Nanobody substitutions against a Salmonella invasion protein regulator

The target is an invasion protein regulator from Salmonella enterica, possibly just one domain of it: MPHFNPVPVSNKKFVFDDFILNMDGSLLRSEKKVNIPPKEYAVLVILLEAAGEIVSKNTLLDQVWGDAEVNEESLTRCIYALRRILSEDKEHRYIETLYGQGYRFNRPVVVVSPPAPQPTTHTLAILPFRCRIRFNPRVCITLS

The starting binder is a nanobody (VHH), numbered sequentially along its chain: EVQLVESGGGLVQAGGSLRLSCVASGITLSNDILAWYRQPPGNERDWVATIVEGGTTYADSVKGRFTVSRDNAKNTLYLQMNSLEPEDTATYYCWDFENRIWGQGTLVTVSS

Modelled complex:
């Protein structure tokens, strides 16, 4: 059997309130897909990965804009857009500004991680008709 | 055929409890992202709770009173509702995010 690996990709999801954020760039709210542009998506992921800790403005600028010539106004517009995308209101505030420090995600988040790819094993002829493929099966591995 | 069927609704007095069930047929619920929603009379459908592998999220209005759980062996999603209030009166629906399917709903009426 040719090397048919399951893609070893983090298929992590962030779940908060009725939102689901996928690592493929998509955002769902209830049964509907919500349009989220790439910069807003990247900022949101960083805030969610920080698990409620403060992320500095400089960290966000460096990680999302990299070497681009940007200033804090680009980040401020991105945060404003995120708040609209998430439909923030007085009772549902997702992104908190900490003046002089940065931003943090301010709602409980559950992280869903897919199971690790299962290793597969390769049997010798004396075993049943099963062949199990281990994760990254460059190595033939005993079937169990 | 693929179905989600809610049950366990009924009339209950304020302060009481009910346990709703959502049984799947034609699909397997394990590892799916599942949710409960409710539609109060004359209003839009509101989110109640979401269950994933590894955790749950709840609407602020039901935290501490409602508990969502699932039994993979029975292919069933549950909603335990305690300390019910008249404002909890609604038709309750289960939703499967992966299969994108709604149940038909079960009516809960909470009298004062």

The site combines nonpolar strand residues with polar loops. Binder I33, V52, T57 and F97 start out covering a patch that includes target V15, I20, V110 and V112. Framework W47, Y37 and W95 meet target D17/D18, S30 and E31, respectively, and binder D60 forms a salt bridge with target R107. All structures and binding effects here are computed rather than measured. Substitutions are always in the binder, and each variant is built on and compared with the current lead, initially the starting sequence.

Due to I33Q, G55L and T56R, the predicted interaction is badly undermined. In the lead, I33 in CDR1 rests against target K13 and I20, while the two CDR2 positions only graze target V110. The variant has no reliable pose, so its contacts are unknown, though glutamine may be too polar beside I20.

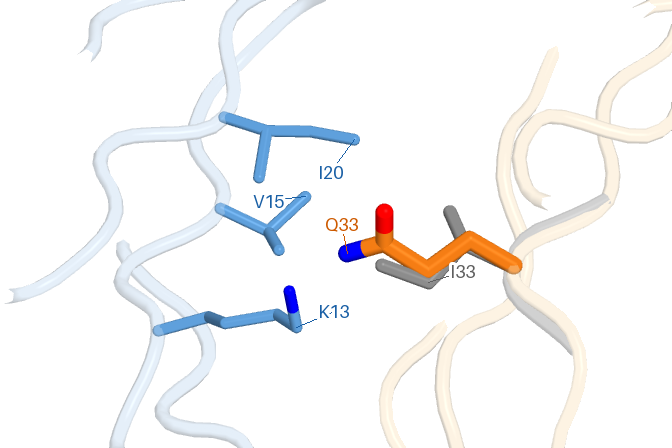
I33Q laid onto the lead's pose near target K13, V15 and I20, with the old side chain gray, the new one orange and target residues blue. Only one of the repeated predictions is pictured each time, with dashes for its possible hydrogen bonds; the discussion ignores those that don't recur across predictions.

Scoring V52L, G54E and G55P suggests much poorer binding to the target. V52 normally nestles against target V15, V110 and V112, and both glycines brush V110. No dependable pose emerges. Leucine changes the shape of that contact and proline restricts the CDR2 backbone, so either could be responsible.

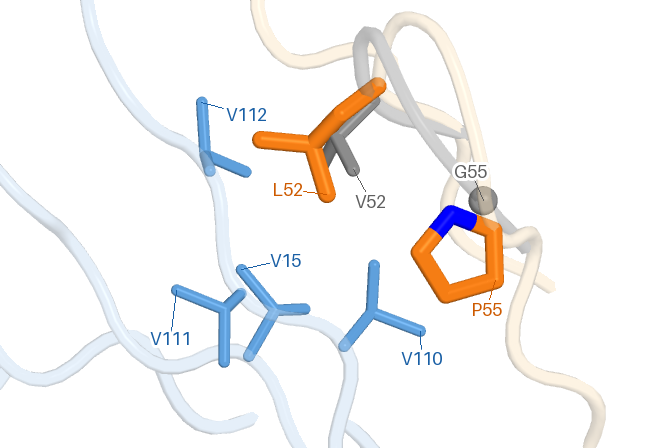
V52L and G55P overlaid on the lead's pose, with target V15, V110, V111 and V112.

With V52I, F97Y and R100Y, the binder is expected to bind far less tightly. Besides enlarging V52, this alters two CDR3 contacts: F97 lies against target I20 and S30, and R100 hydrogen-bonds to the backbone of target E31. The variant cannot be placed confidently, leaving the cause open.

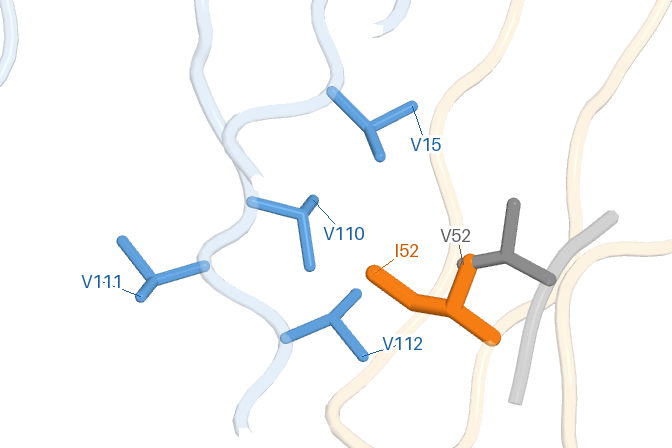
V52I beside target V15, V110, V111 and V112.

With I33Y, T50L and V52L, the binder is predicted to hold the target much less firmly. All three side chains grow, including the one at CDR2 position 50, where threonine just reaches target V15 and D17. Crowding is plausible, but there is no trustworthy pose to confirm it.

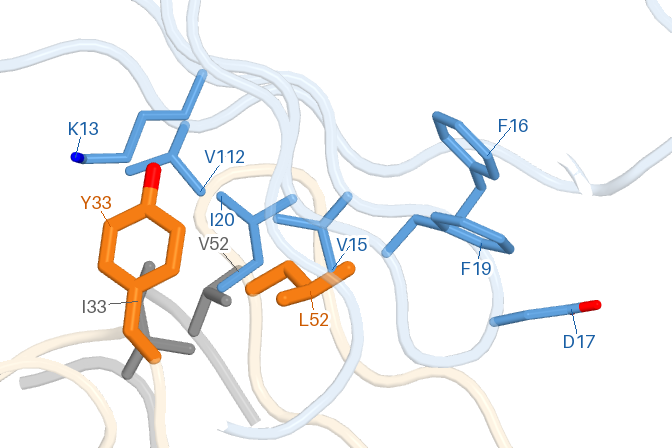
I33Y and V52L laid onto the lead's pose, with target residues including K13, V15, I20 and V112.

T50L with T57V sharply weakens modelled binding to the target. In the lead, T57 in CDR2 contacts target V15 and hydrogen-bonds to the backbone of target D17. Both substitutions remove a hydroxyl near D17, perhaps without gaining useful packing in return, although the pose is too uncertain to tell.

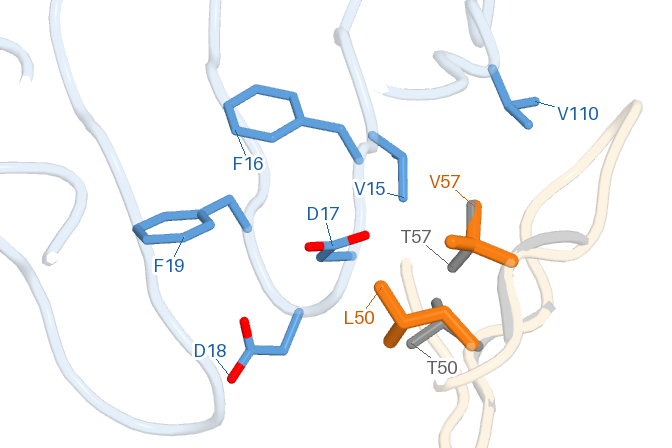
T57V and T50L overlaid on the lead's pose near target V15, F16, D17 and D18.

For I33K, T57K and F97Y on the binder, predicted binding is far down against the current lead. Lysines replace residues that sit against target I20 and V15, and burying charge on such nonpolar surface is usually costly. That remains an inference, since the variant has no convincing pose.

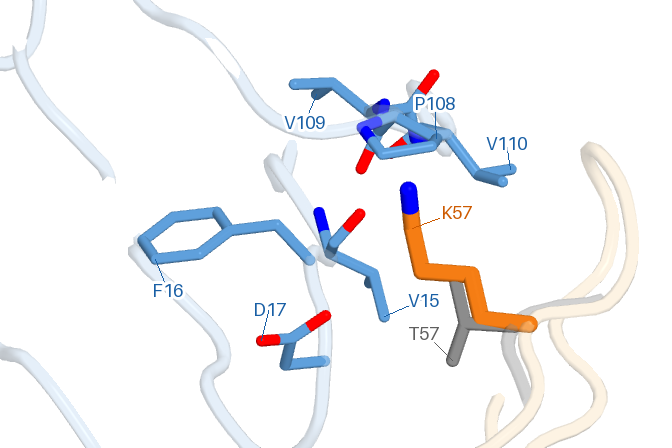
T57K laid onto the lead's pose near target V15, F16, D17 and V110.

Due to T50I, E53R and G55D, the computed interaction is severely undermined. These CDR2 positions offer little direct contact in the lead: T50 and G55 skim the target, and E53 has no consistent partner. With the variant's placement unresolved, the contacts do not explain the drop.

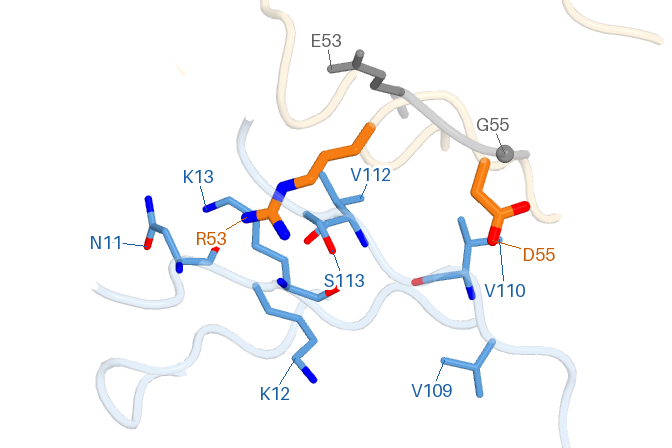
E53R and G55D overlaid on the lead's pose, with target residues including K12, K13, V110 and V112.

Scoring S30K, T57L and F97N suggests much better binding to the target, and this variant becomes the current lead. L57 gives up threonine's hydrogen bond to target D17 but spreads from target V15 onto F16 and V110, a good match for a nonpolar side chain. Binder position 30 has no steady contact before or after, and N97 only grazes target K13, I20 and L28 where phenylalanine had packed. Elsewhere, binder E98 gains a salt bridge to target K13, while I33 loses K13 and V52 loses V15. Leucine is the likeliest contributor, but it is not tested alone.

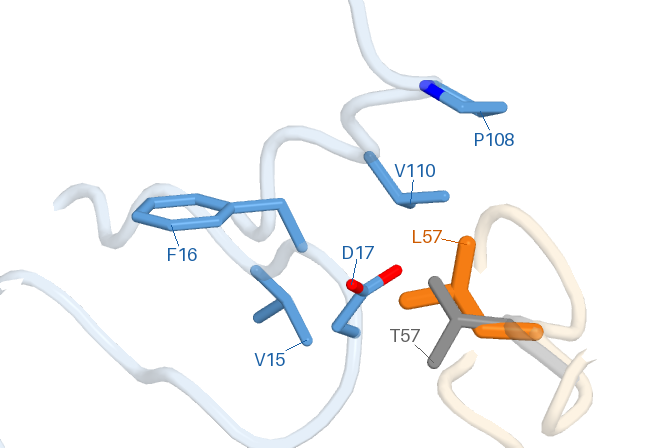
T57L among target V15, F16, D17, P108 and V110.

With V52I, L57A and E98G, the binder is expected to bind much less tightly. Alanine is probably too short for leucine's contacts with target V15, F16 and V110, and glycine cannot keep the salt bridge to target K13. Position 52 also grows beside target V110 and V112. No reliable pose results.

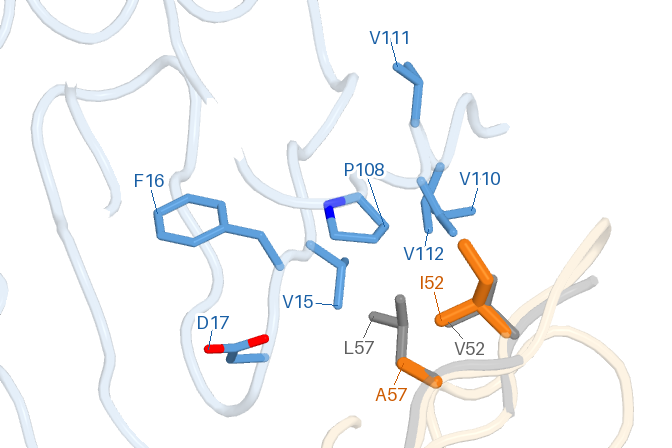
L57A and V52I laid onto the lead's pose near target V15, F16, V110 and V112.

With I33L and L57A, the binder is predicted to hold the target far less firmly. E98 stays this time, yet the pose is again uncertain. Lost bulk at 57 is a reasonable explanation, though reshaping I33 against target I20 could also matter.

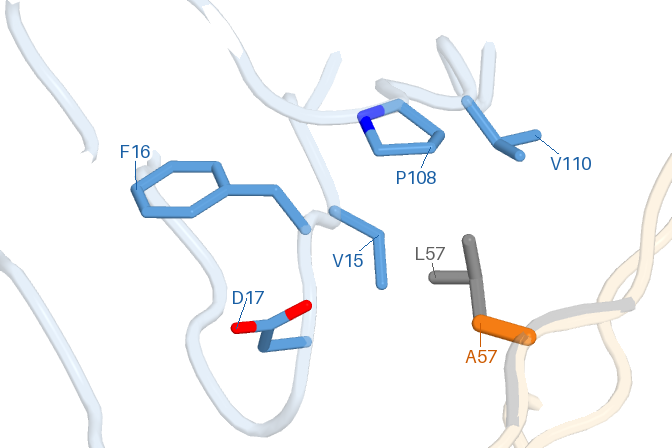
L57A overlaid on the lead's pose near target V15, F16, P108 and V110.

G55W with W95R greatly weakens modelled binding to the target. W55 packs against target V110 and C140, where glycine hardly made contact. R95 in CDR3 keeps tryptophan's contact with target E31 and adds a salt bridge, and binder N97 gains a hydrogen bond to E31. However, I33 leaves target I20, and binder Y37 and W102 lose their hydrogen bonds to target S30 and E31. The new contacts apparently fail to pay for disturbing the existing ones.

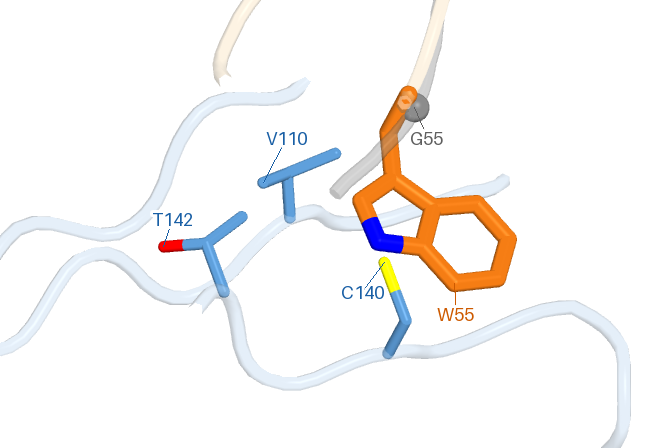
G55W near target V110, C140 and T142, with the old binder laid onto the new pose.

For L57I and N97T on the binder, predicted binding is down against the current lead. I57 keeps target V15 and V110 but misses F16, perhaps because isoleucine branches closer to the backbone. T97 settles against target I20 and I33 picks up target V112, but the E98 salt bridge and the Y37 and W102 hydrogen bonds disappear.

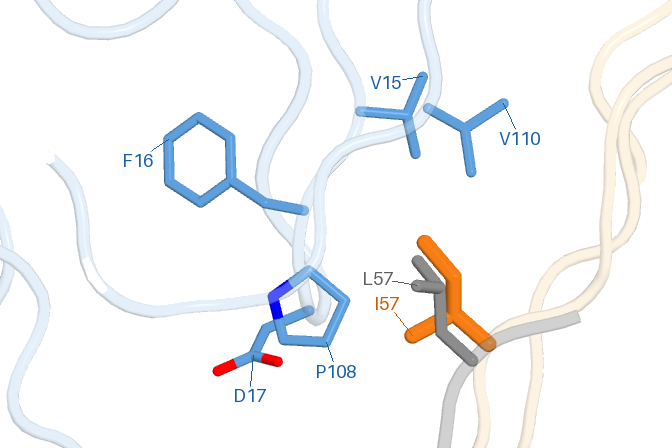
L57I beside target V15, F16, P108 and V110.

Due to I33A, L57D and N97V, the predicted interaction is heavily undermined. Alanine shortens the side chain facing target I20, valine replaces a lightly engaged asparagine, and aspartate puts a charge where leucine covered target V15, F16 and V110, close to acidic D17. That looks unfavorable, though there is no credible pose to inspect.

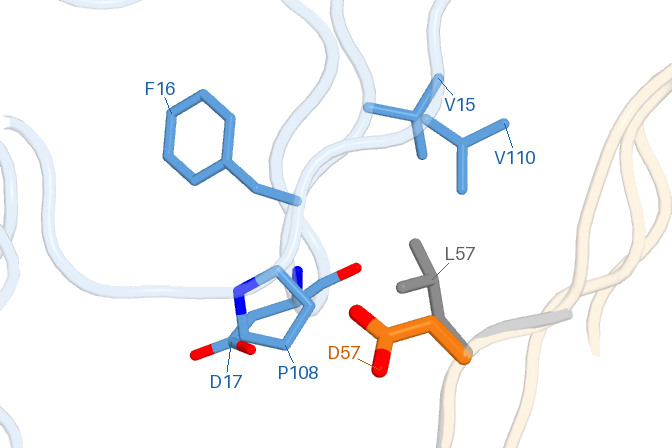
L57D laid onto the lead's pose near target V15, F16, D17 and V110.

Scoring N97F and E98D suggests better binding to the target, making this the current lead. The restored F97 packs against target D18, I20 and S30, while the shorter D98 loses the salt bridge and only brushes target K13. Binder Y37 switches its hydrogen bond from target S30 to D18, which it also packs against, and T50 now bonds to the backbone of target D17. These gains seem to outweigh the salt bridge, hinting that the earlier F97N was just a passenger.

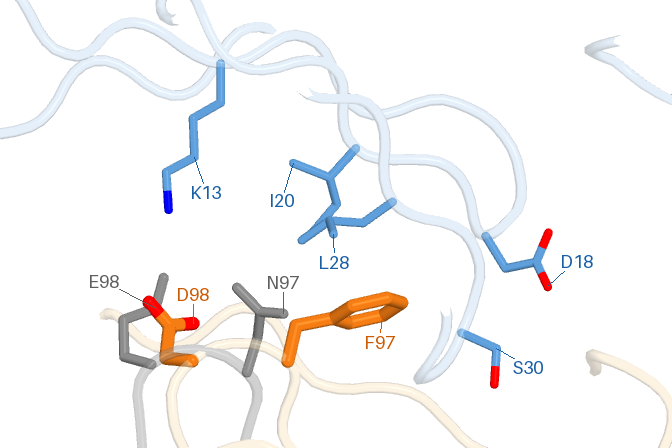
N97F and E98D with target K13, D18, I20, L28 and S30.

With T28S, G54E and G55A, the binder is expected to bind more tightly, and all three are kept. A55 turns glycine's glancing contact with target V110 into proper packing, although V52 loses target V112. Position 28 in CDR1 has no steady contact either way, and E54 loses glycine's faint touch on V110. The added methyl at 55 is the visible gain, but indirect effects from the other two remain possible.

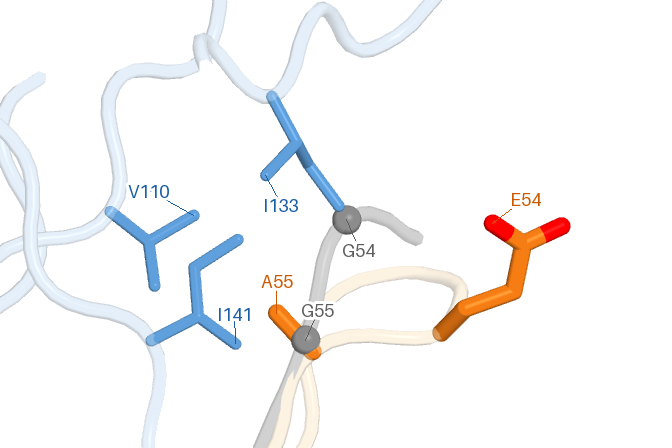
G55A and G54E near target V110, I133 and I141, with the old binder laid onto the new pose.

That variant is the best overall, with a confidently modelled interface and far better predicted binding than the start. It carries T28S, S30K, G54E, G55A, T57L and E98D: EVQLVESGGGLVQAGGSLRLSCVASGISLKNDILAWYRQPPGNERDWVATIVEEATLYADSVKGRFTVSRDNAKNTLYLQMNSLEPEDTATYYCWDFDNRIWGQGTLVTVSS

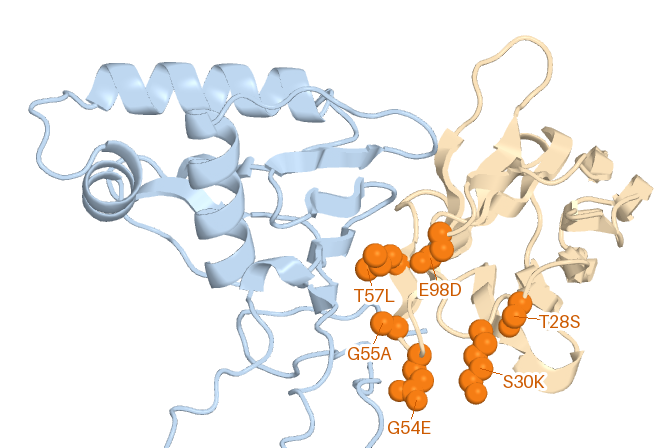
The final complex, with the target pale blue, the binder pale orange and side chains that differ from the start as orange spheres.

The predictions favor closely fitted nonpolar side chains over the target's strands. Binder L57 covers target V15, F16, P108 and V110, with I33 on V15 and I20, V52 on V15 and V110, and a small alanine at 55 on V110. Phenylalanine at 97 suits the surface formed by target D18, I20 and S30.

Around that patch, they favor aromatic packing and well-placed polar groups. Binder W47 and Y37 lie against the target's D17/D18 loop, with hydrogen bonds from Y37 to D18 and T50 to the D17 backbone. The Y58 backbone and acidic D60 engage target R107, while W95, R100 and W102 hold target E31. The salt bridge to target K13 appears dispensable.

The models argue against shortening or charging position 57, replacing I33, enlarging T50 or V52, and putting bulk, proline or aspartate at 55. Each of these was tried only alongside other substitutions, so treat them as cautions rather than isolated effects.